# Substitutions in an antibody Fv against a Coriobacteriia plasmid stabilization protein

Target, a plasmid stabilization protein from Coriobacteriia: MGRVMTTLKPVYRPRASYDIESVVAYIGHVLDSPNAARAWYEQMKGAVSLLCQNPDLGRPFEDDRLALKDRRSFLVGKYRLFYSYSADTLTVWRVVHTSQDMDDYALVDLVD

Starting Fv, with heavy chain (HC) and light chain (LC) each numbered sequentially: VH: QVQLQESGAGLVKPSETLSLTCGVAGGSISNAVLSWIRQPPGKGLEWIGEIDRPRVPNYNPSLKSRVTISVDTSKSQFSLKLSSVTAADTAVYYCARGAFDPKTGEYDYYWGQGTLVTVSS VL: DIQMTQSPSILSASVGDRVTITCRASQSKYGDFAWYQQKPGKAPTLVIYDATHLYSGVPSRFSGTESGTEFTLTISSLQPDDFATYYCQQHYKGQITFGQGTKLEIK

A model of the two together, with the target as the first chain:
Amino acid sequence: MGRVMTTLKPVYRPRASYDIESVVAYIGHVLDSPNAARAWYEQMKGAVSLLCQNPDLGRPFEDDRLALKDRRSFLVGKYRLFYSYSADTLTVWRVVHTSQDMDDYALVDLVD
Amino acid sequence: QVQLQESGAGLVKPSETLSLTCGVAGGSISNAVLSWIRQPPGKGLEWIGEIDRPRVPNYNPSLKSRVTISVDTSKSQFSLKLSSVTAADTAVYYCARGAFDPKTGEYDYYWGQGTLVTVSS
Amino acid sequence: DIQMTQSPSILSASVGDRVTITCRASQSKYGDFAWYQQKPGKAPTLVIYDATHLYSGVPSRFSGTESGTEFTLTISSLQPDDFATYYCQQHYKGQITFGQGTKLEIK
Repeated sequence: MGRVMTTLKPVYRPRASYDIESVVAYIGHVLDSPNAARAWYEQMKGAVSLLCQNPDLGRPFEDDRLALKDRRSFLVGKYRLFYSYSADTLTVWRVVHTSQDMDDYALVDLVD
Repeated sequence: QVQLQESGAGLVKPSETLSLTCGVAGGSISNAVLSWIRQPPGKGLEWIGEIDRPRVPNYNPSLKSRVTISVDTSKSQFSLKLSSVTAADTAVYYCARGAFDPKTGEYDYYWGQGTLVTVSS
Repeated sequence: DIQMTQSPSILSASVGDRVTITCRASQSKYGDFAWYQQKPGKAPTLVIYDATHLYSGVPSRFSGTESGTEFTLTISSLQPDDFATYYCQQHYKGQITFGQGTKLEIK
């Protein structure tokens, strides 16, 4: 018997959905690895579900260029989920590979 | 639990190729980051490189021209080749595996015991 | 070159002390940051990942903090098992770099 907990509802911003679809398409089609793409997708869904149960697991993400102070990131293998949360909703902003330049483009997309 | 075991020749002659294999038991290598790290005796750690999902190698720039990391999924193994070795390549060589478990929110991150490779005439 | 400047190189302390080890990243604060413990003749073991997250099975006296490009490992009450060498690590833009290490010795 599990504990009764407040579980947030996930909402994916359009860019986050595009990020996820792009990774799935890359692994599945470009690398010809559909089973790996499915496994990766399930890993991402599992991570979001975990955050919906415990949204403070992620690391606070702060930058002087970003006016909003409620953004967090969560490391999933070689990918980082950027998210924020409210009383009932967890918002996924981006999913980016850790080799990408976080200084430039990730910050631009965390506000839209 | 996941266990890693390095194997290969412990003595390599200068200018030859250092070759090591890491066997992985108790965990899949298909959804994991697989790495090689070395430590010269009495010195600090140096990352050699890794293969992340889906097996794209990423190497330390200072070693990139001499390093090859490869994976044999059917044997649950991955390997390191370092060409044109010198005495400076004498070190303990470690393999490592990291994988995120979304069910627990924890990382499985394990290193092998390490194996000393000496480069000497 | 990506550099992690770790200090101090050697730290002498007594059981029960609070100790802090610091790393400064030369590149960016946005990388993945980790702390490792290594005892003589053994492989390193993970203590902290993603700057502040305690690895499973590590005692709660260990903690990690971040401020800008500065990252710290703190042991709130040093135990005999904690005397070891500690390394910070950054992963940034696909590159992994270790700090030079801090040898934590009994005073």

Every structure and effect on binding described here is computed rather than measured.

## HC Phe100Ser, HC Tyr107Thr and LC Tyr30Asn

In the HC Phe100Ser, HC Tyr107Thr and LC Tyr30Asn mutant, the binder's predicted hold on the target is far weaker. Originally, HC Phe100 rests against target Gln43, Phe74 and Val76, HC Tyr107 hydrogen-bonds to the target backbone from Leu75 to Gly77, and LC Tyr30 covers target Phe61, Met102 and Asp103. The mutant cannot be placed reliably. Losing so much aromatic surface is a plausible cause.

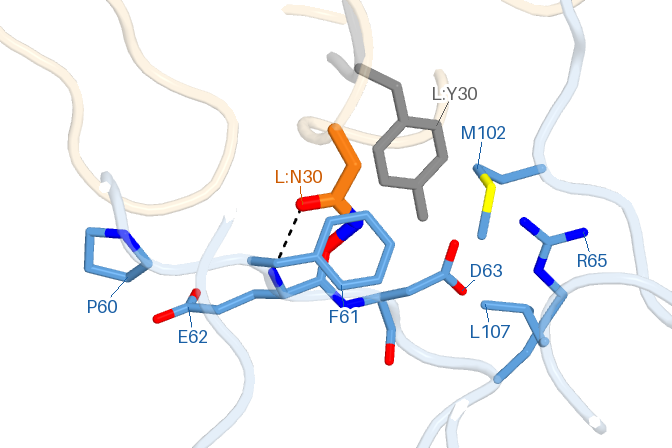
LC Tyr30Asn, with the old side chain gray, the new one orange, and target residues including Phe61, Asp63 and Met102 blue. Here and below, any dashes link polar atoms that lie close in one sampled model; a bond that most other predictions lack is treated as absent in the text.

## HC Pro54Phe

For the HC Pro54Phe mutant, the interface is predicted to bind far worse. The proline lies against target Leu31, whereas phenylalanine yields no dependable binding geometry. Although leucine is a hydrophobic partner, the ring may be too large, or the loop may need proline's rigidity.

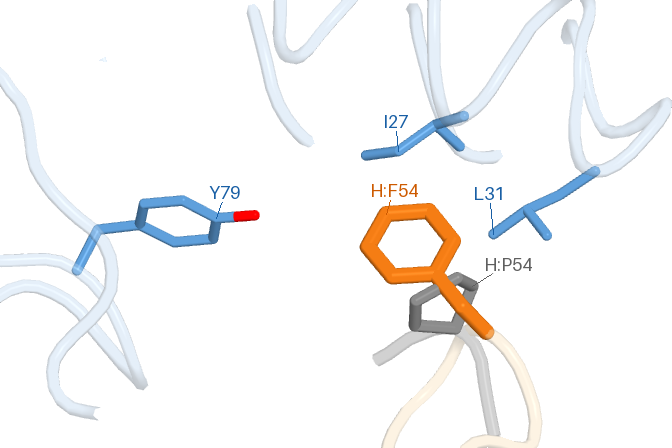
HC Pro54Phe, overlaid on the earlier pose, near target Ile27, Leu31 and Tyr79.

## HC Asp52Ala and LC Ser28Phe

With HC Asp52Ala and LC Ser28Phe in place, modelled engagement of the target is far worse than with the running best. The substitutions remove a carboxylate beside target Lys78 and a hydroxyl bonded to target Asp103. Either polar loss could matter, but the new contacts are uncertain.

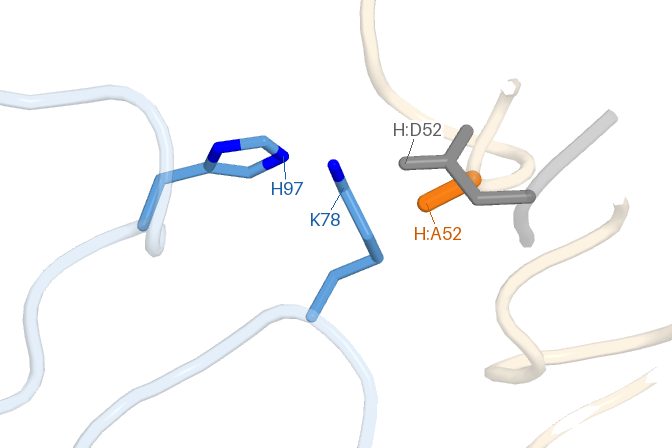
HC Asp52Ala beside target Lys78 and His97.

## LC Ser28Thr and LC Tyr30Val

The LC Ser28Thr and LC Tyr30Val changes seem to hurt predicted binding badly. Threonine keeps a hydroxyl that might reach target Asp103, but valine has neither tyrosine's ring for target Phe61 nor its hydroxyl for target Asp63. That suggests a cause, though no trustworthy structure confirms it.

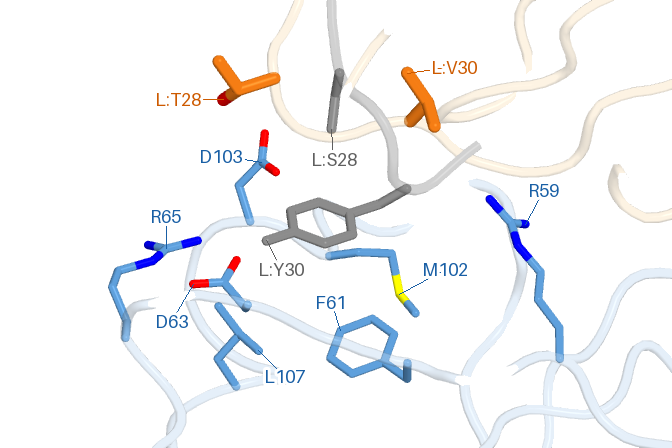
LC Tyr30Val and Ser28Thr, overlaid on the earlier pose, near target Phe61, Asp63 and Asp103.

## HC Tyr107His and LC Asp32Glu

In the HC Tyr107His and LC Asp32Glu mutant, the predicted hold is about unchanged, so the start remains the running best. Histidine keeps the hydrogen bond to the backbone of target Leu75 but loses those to Val76 and Gly77. Glutamate gives up the salt bridge to target Arg80 and reaches Thr98, while HC Phe100 gains target Ala47. Gains and losses may cancel.

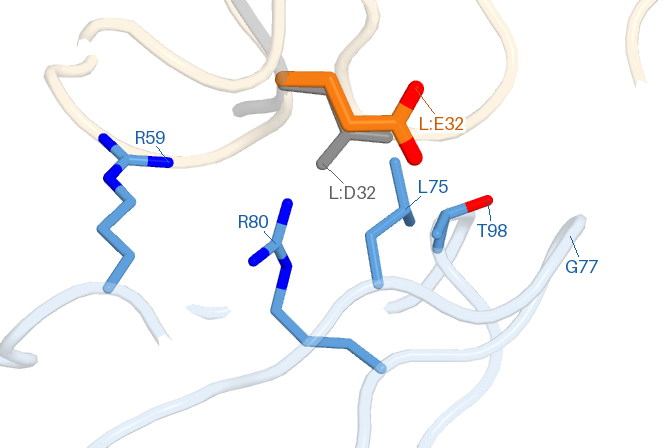
LC Asp32Glu near target Leu75, Arg80 and Thr98.

## HC Arg53Gly, LC Tyr30Phe and LC Tyr92Phe

For the HC Arg53Gly, LC Tyr30Phe and LC Tyr92Phe mutant, the interface is computed to bind worse. The phenylalanines lack the hydroxyls that bond to target Asp63 and Asp103, respectively. HC Arg53 has no consistent partner, but glycine could loosen its loop. The resulting complex is too uncertain to distinguish these explanations.

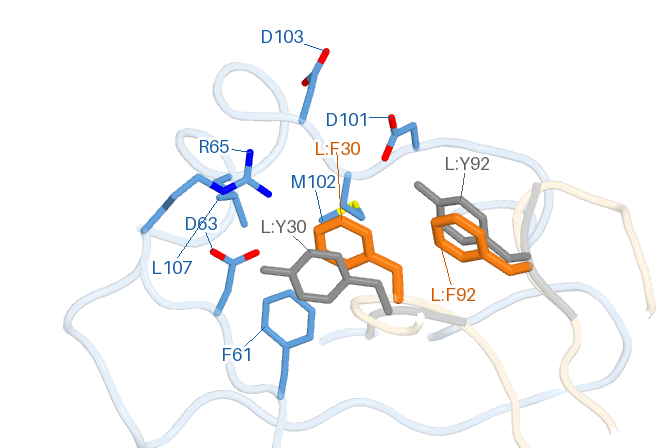
LC Tyr30Phe and Tyr92Phe near target Phe61, Asp63 and Asp103.

## HC Val33Asp and LC Gly31Ser

With HC Val33Asp and LC Gly31Ser in place, the target is predicted to be engaged better than by the running best, and both carry forward. HC Asp33 lies against target Lys78 as valine did, plausibly adding charge attraction. LC Ser31 keeps its backbone hydrogen bond to target Arg59. Nearby, LC Tyr30 trades target Asp63, Met102 and Asp103 for Arg59 and Ser73. Either substitution could be responsible.

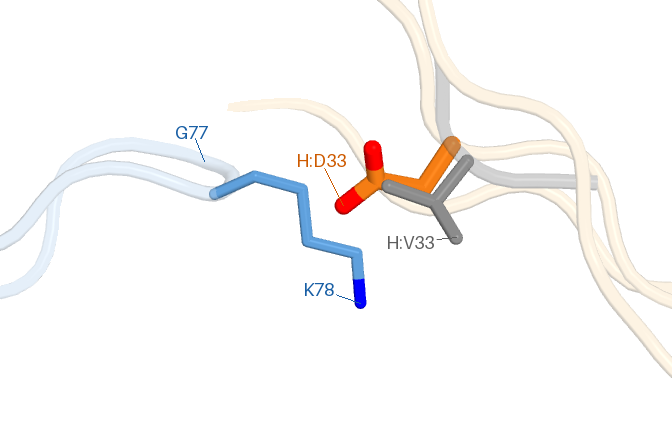
HC Val33Asp beside target Gly77 and Lys78.

## HC Asn31Trp and HC Tyr107Trp

The HC Asn31Trp and HC Tyr107Trp changes appear to hurt modelled binding severely. In the running best, HC Asn31 only grazes the target helix around Ala39, and HC Tyr107 now just brushes target Gly77. The tryptophans produce no convincing arrangement, perhaps because neither site has room.

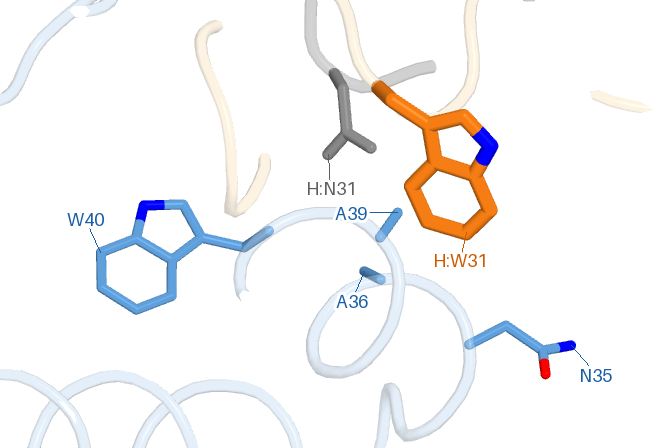
HC Asn31Trp near target Ala36, Ala39 and Trp40.

## HC Pro54Arg

In the HC Pro54Arg mutant, the computed hold is far weaker. The proline now sits against target Ile27, and the arginine version cannot be positioned with confidence. Since phenylalanine also fares badly, this position probably needs compactness or a constrained backbone.

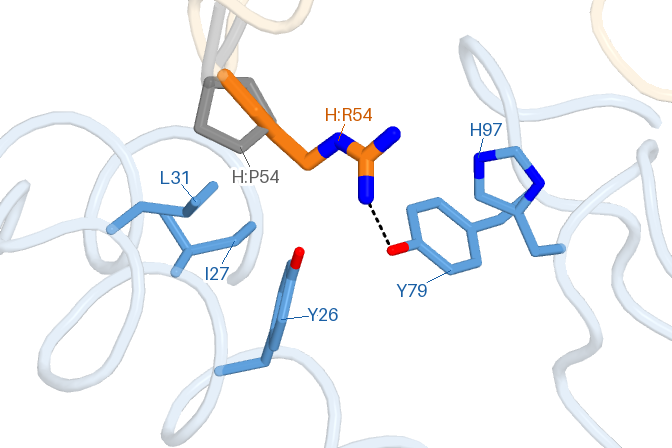
HC Pro54Arg near target Tyr26, Ile27 and Leu31.

## HC Asn31Thr and LC Lys93His

For the HC Asn31Thr and LC Lys93His mutant, the interface is expected to bind far worse. HC Asn31 makes only glancing contacts, whereas LC Lys93 forms a salt bridge with target Asp101. A shorter, mostly neutral histidine would probably lose that pairing, although the mutant's geometry is unresolved.

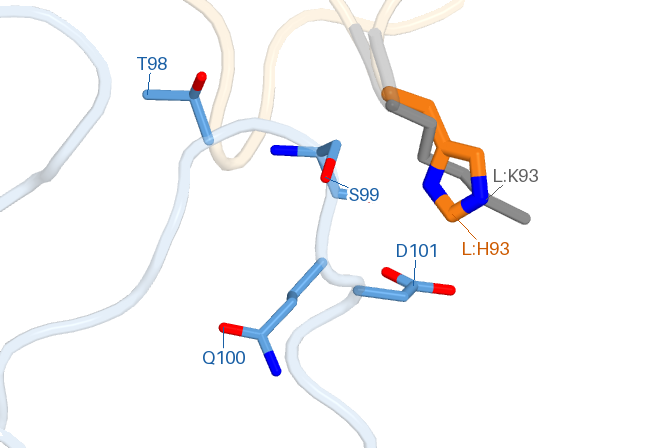
LC Lys93His beside target Thr98 through Asp101.

## HC Phe100Thr

With HC Phe100Thr in place, predicted engagement is worse than with the running best. Phenylalanine reaches a hydrophobic patch formed by target Ala47, Leu50, Phe74 and Val76. Threonine retains only target Gln43, which it touches and hydrogen-bonds to. New contacts elsewhere, with target Leu31 and Gly77, apparently cannot replace the ring's nonpolar packing.

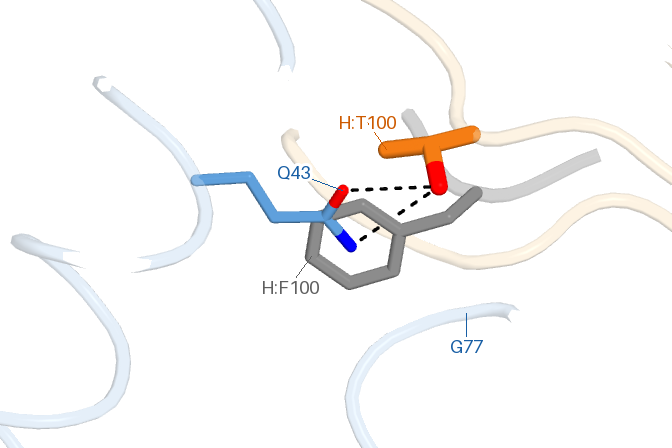
HC Phe100Thr near target Gln43 and Gly77, with the old binder overlaid on the new pose.

## LC His91Glu

The LC His91Glu change seems to help predicted binding, and it joins the running best. Histidine only skims target Lys78 and Thr98, while glutamate forms a salt bridge with the lysine and hydrogen-bonds to the threonine. Complementary charge is the likely benefit, even with HC Asp33, Glu50 and Asp52 already nearby.

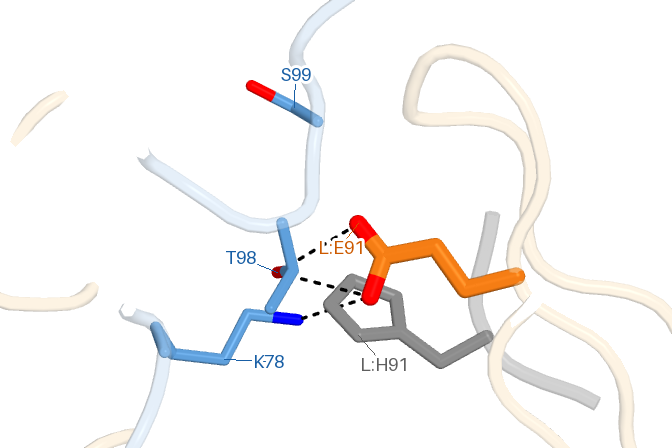
LC His91Glu near target Lys78, Thr98 and Ser99.

## HC Asp52Leu, HC Val56Leu and LC Ser31Arg

In the HC Asp52Leu, HC Val56Leu and LC Ser31Arg mutant, the modelled hold is far weaker. HC Leu52 loses aspartate's contact with target Lys78 and its hydrogen bond to His97, and HC Leu56 finds no steady partner. LC Arg31 bonds through its backbone to target Arg59. The binder also shifts, pulling HC Pro102 off target Gln43 and Gly46, so the cost probably extends beyond the substituted sites.

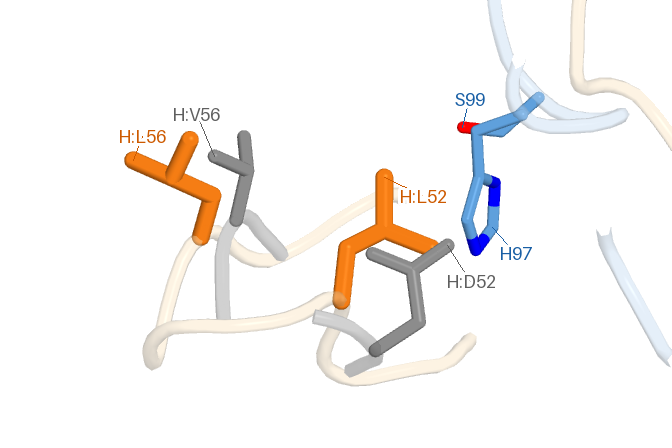
HC Asp52Leu and Val56Leu near target His97 and Ser99, with the old binder overlaid on the new pose.

## LC Asp32Glu, LC Ala51Gln and LC Glu91Tyr

For the LC Asp32Glu, Ala51Gln and Glu91Tyr mutant, the interface is predicted to bind worse. LC Glu32 keeps the salt bridge to target Arg80, and LC Gln51 still touches target Arg59. LC Tyr91 contacts target Lys78 and hydrogen-bonds to Thr98 but cannot form a salt bridge, which may be the decisive loss.

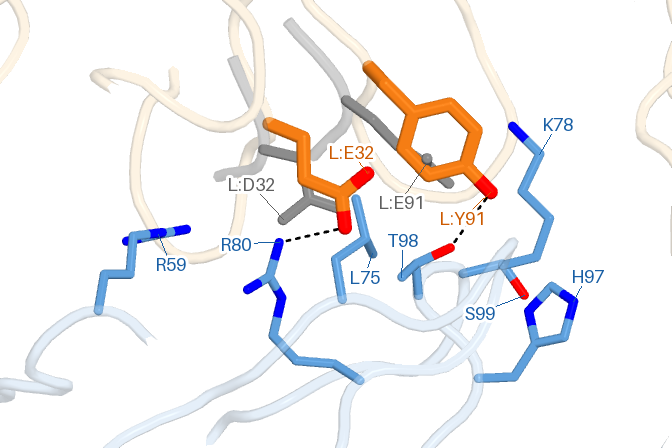
LC Glu91Tyr and Asp32Glu near target Lys78, Arg80 and Thr98.

## HC Asn31Asp, HC Asp52Leu and LC Ile96Tyr

With HC Asn31Asp, HC Asp52Leu and LC Ile96Tyr in place, computed engagement is far worse than with the running best. HC Asp31 stays peripheral, and HC Leu52 loses the hydrogen bond to target His97. LC Tyr96 gains one to target Lys78, but LC Glu91 and Asp32 lose their salt bridges to target Lys78 and Arg80. The new bond seems poor compensation.

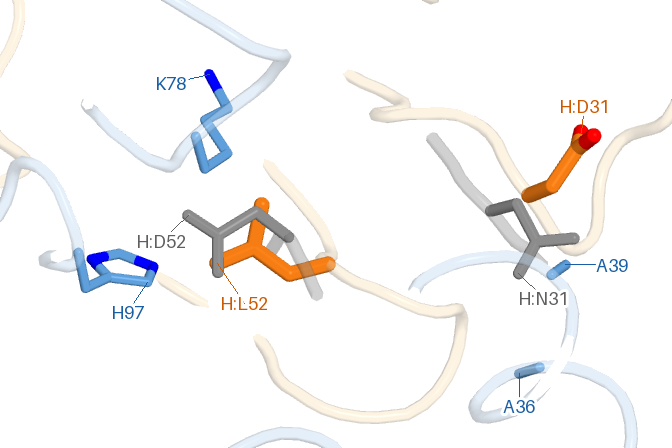
HC Asp52Leu and Asn31Asp near target Ala39, Lys78 and His97.

## LC Asp32Glu

Alone, the LC Asp32Glu change seems to do essentially nothing to predicted binding, and it is not kept. Glutamate trades the salt bridge with target Arg80 for contact with Leu75. LC Lys29 gains a salt bridge to target Asp63 but approaches the like-charged Arg65. This neutral result suggests that the earlier loss alongside LC Ala51Gln and Glu91Tyr involves those substitutions.

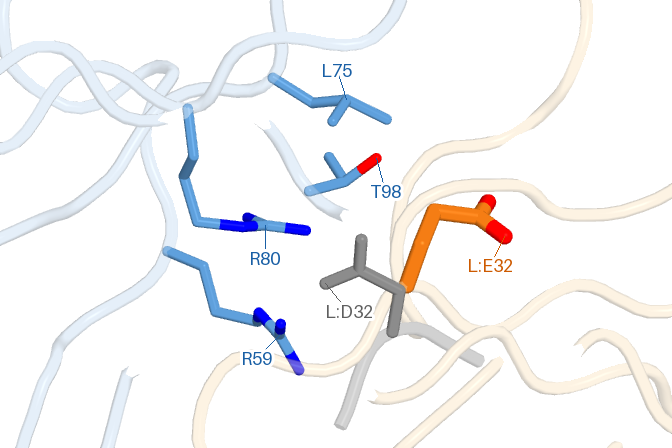
LC Asp32Glu near target Arg59, Leu75 and Arg80.

## LC Tyr30His, LC Ser31Tyr and LC Asp32Glu

In the LC Tyr30His, Ser31Tyr and Asp32Glu mutant, the predicted hold is stronger, and all three carry forward. LC His30 keeps target Phe61 and the hydrogen bond to Asp63, gives up Met102, and bonds through its backbone to Asp103. The LC Tyr31 backbone bonds to target Arg59, and LC Glu32 pairs with target Arg80 while touching Thr98. HC Arg55 also gains a hydrogen bond to the backbone of target Leu31. The loop may fit better as a whole, and no single substitution can be credited.

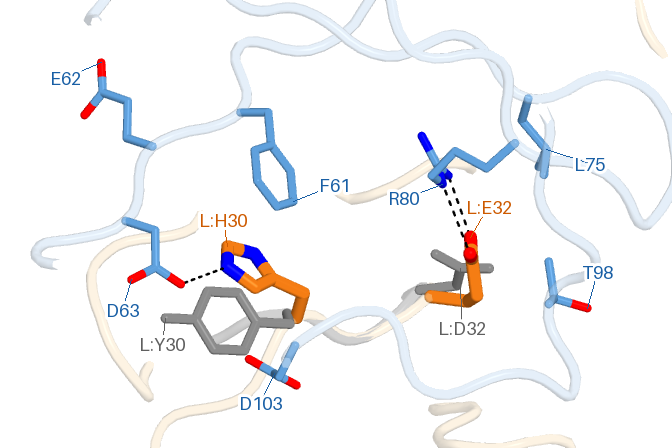
LC Tyr30His and Asp32Glu near target Phe61, Asp63, Arg80 and Asp103.

## HC Asp52Asn and LC His30Tyr

For the HC Asp52Asn and LC His30Tyr mutant, the interface is modelled to bind worse. HC Asn52 stays against target Lys78 but lacks the charge and loses the hydrogen bond to His97. LC Tyr30 loses target Asp63 yet packs broadly against Arg59, Phe61, Phe82 and Met102. Heavy-chain contacts with target Ala39 and Ser33 also vanish. The missing charge may outweigh the added packing, though neither substitution is tested alone.

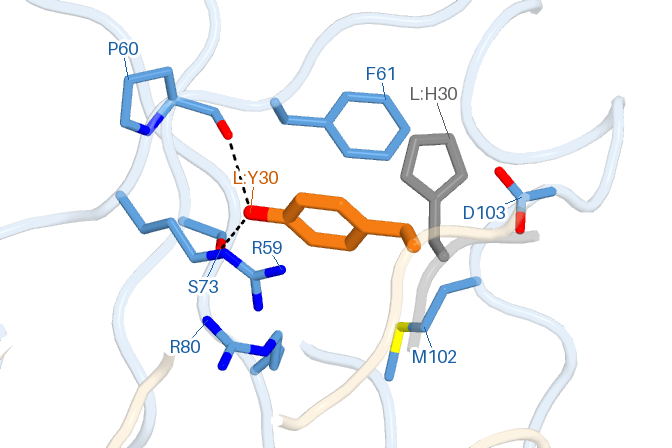
LC His30Tyr near target Arg59, Phe61, Phe82 and Met102.

## The final design

The overall best combines HC Val33Asp with LC Tyr30His, Gly31Tyr, Asp32Glu and His91Glu, and is predicted to bind far better than the start.

Its sequence: VH: QVQLQESGAGLVKPSETLSLTCGVAGGSISNADLSWIRQPPGKGLEWIGEIDRPRVPNYNPSLKSRVTISVDTSKSQFSLKLSSVTAADTAVYYCARGAFDPKTGEYDYYWGQGTLVTVSS VL: DIQMTQSPSILSASVGDRVTITCRASQSKHYEFAWYQQKPGKAPTLVIYDATHLYSGVPSRFSGTESGTEFTLTISSLQPDDFATYYCQQEYKGQITFGQGTKLEIK

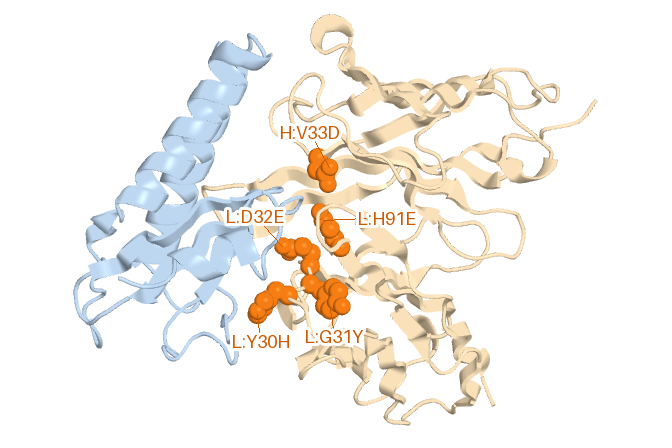
The final complex, with the target pale blue, the binder pale orange and side chains that differ from the start as orange spheres.

## What this target wants from a binder

The predictions favor acids facing the target's basic residues: HC Asp33, Glu50 and Asp52 and LC Glu91 around target Lys78, and LC Glu32, Asp50 and Glu66 at target Arg59 and Arg80. The evidence is cleanest for LC Glu91, while either acid serves at LC 32.

They also favor a large hydrophobic ring at HC 100, against target Phe74 and Val76, and compact proline at HC 54. Hydrogen-bonding rings appear to suit HC 107, LC 30 and LC 92, and LC Lys93 complements target Asp101.

They disfavor bulky replacements for HC Pro54 and a small polar one for HC Phe100. Every mutant that removes the charge from HC Asp52, LC Glu91 or LC Lys93, or puts anything but tyrosine or histidine at LC 30, also fares worse, although always alongside other substitutions.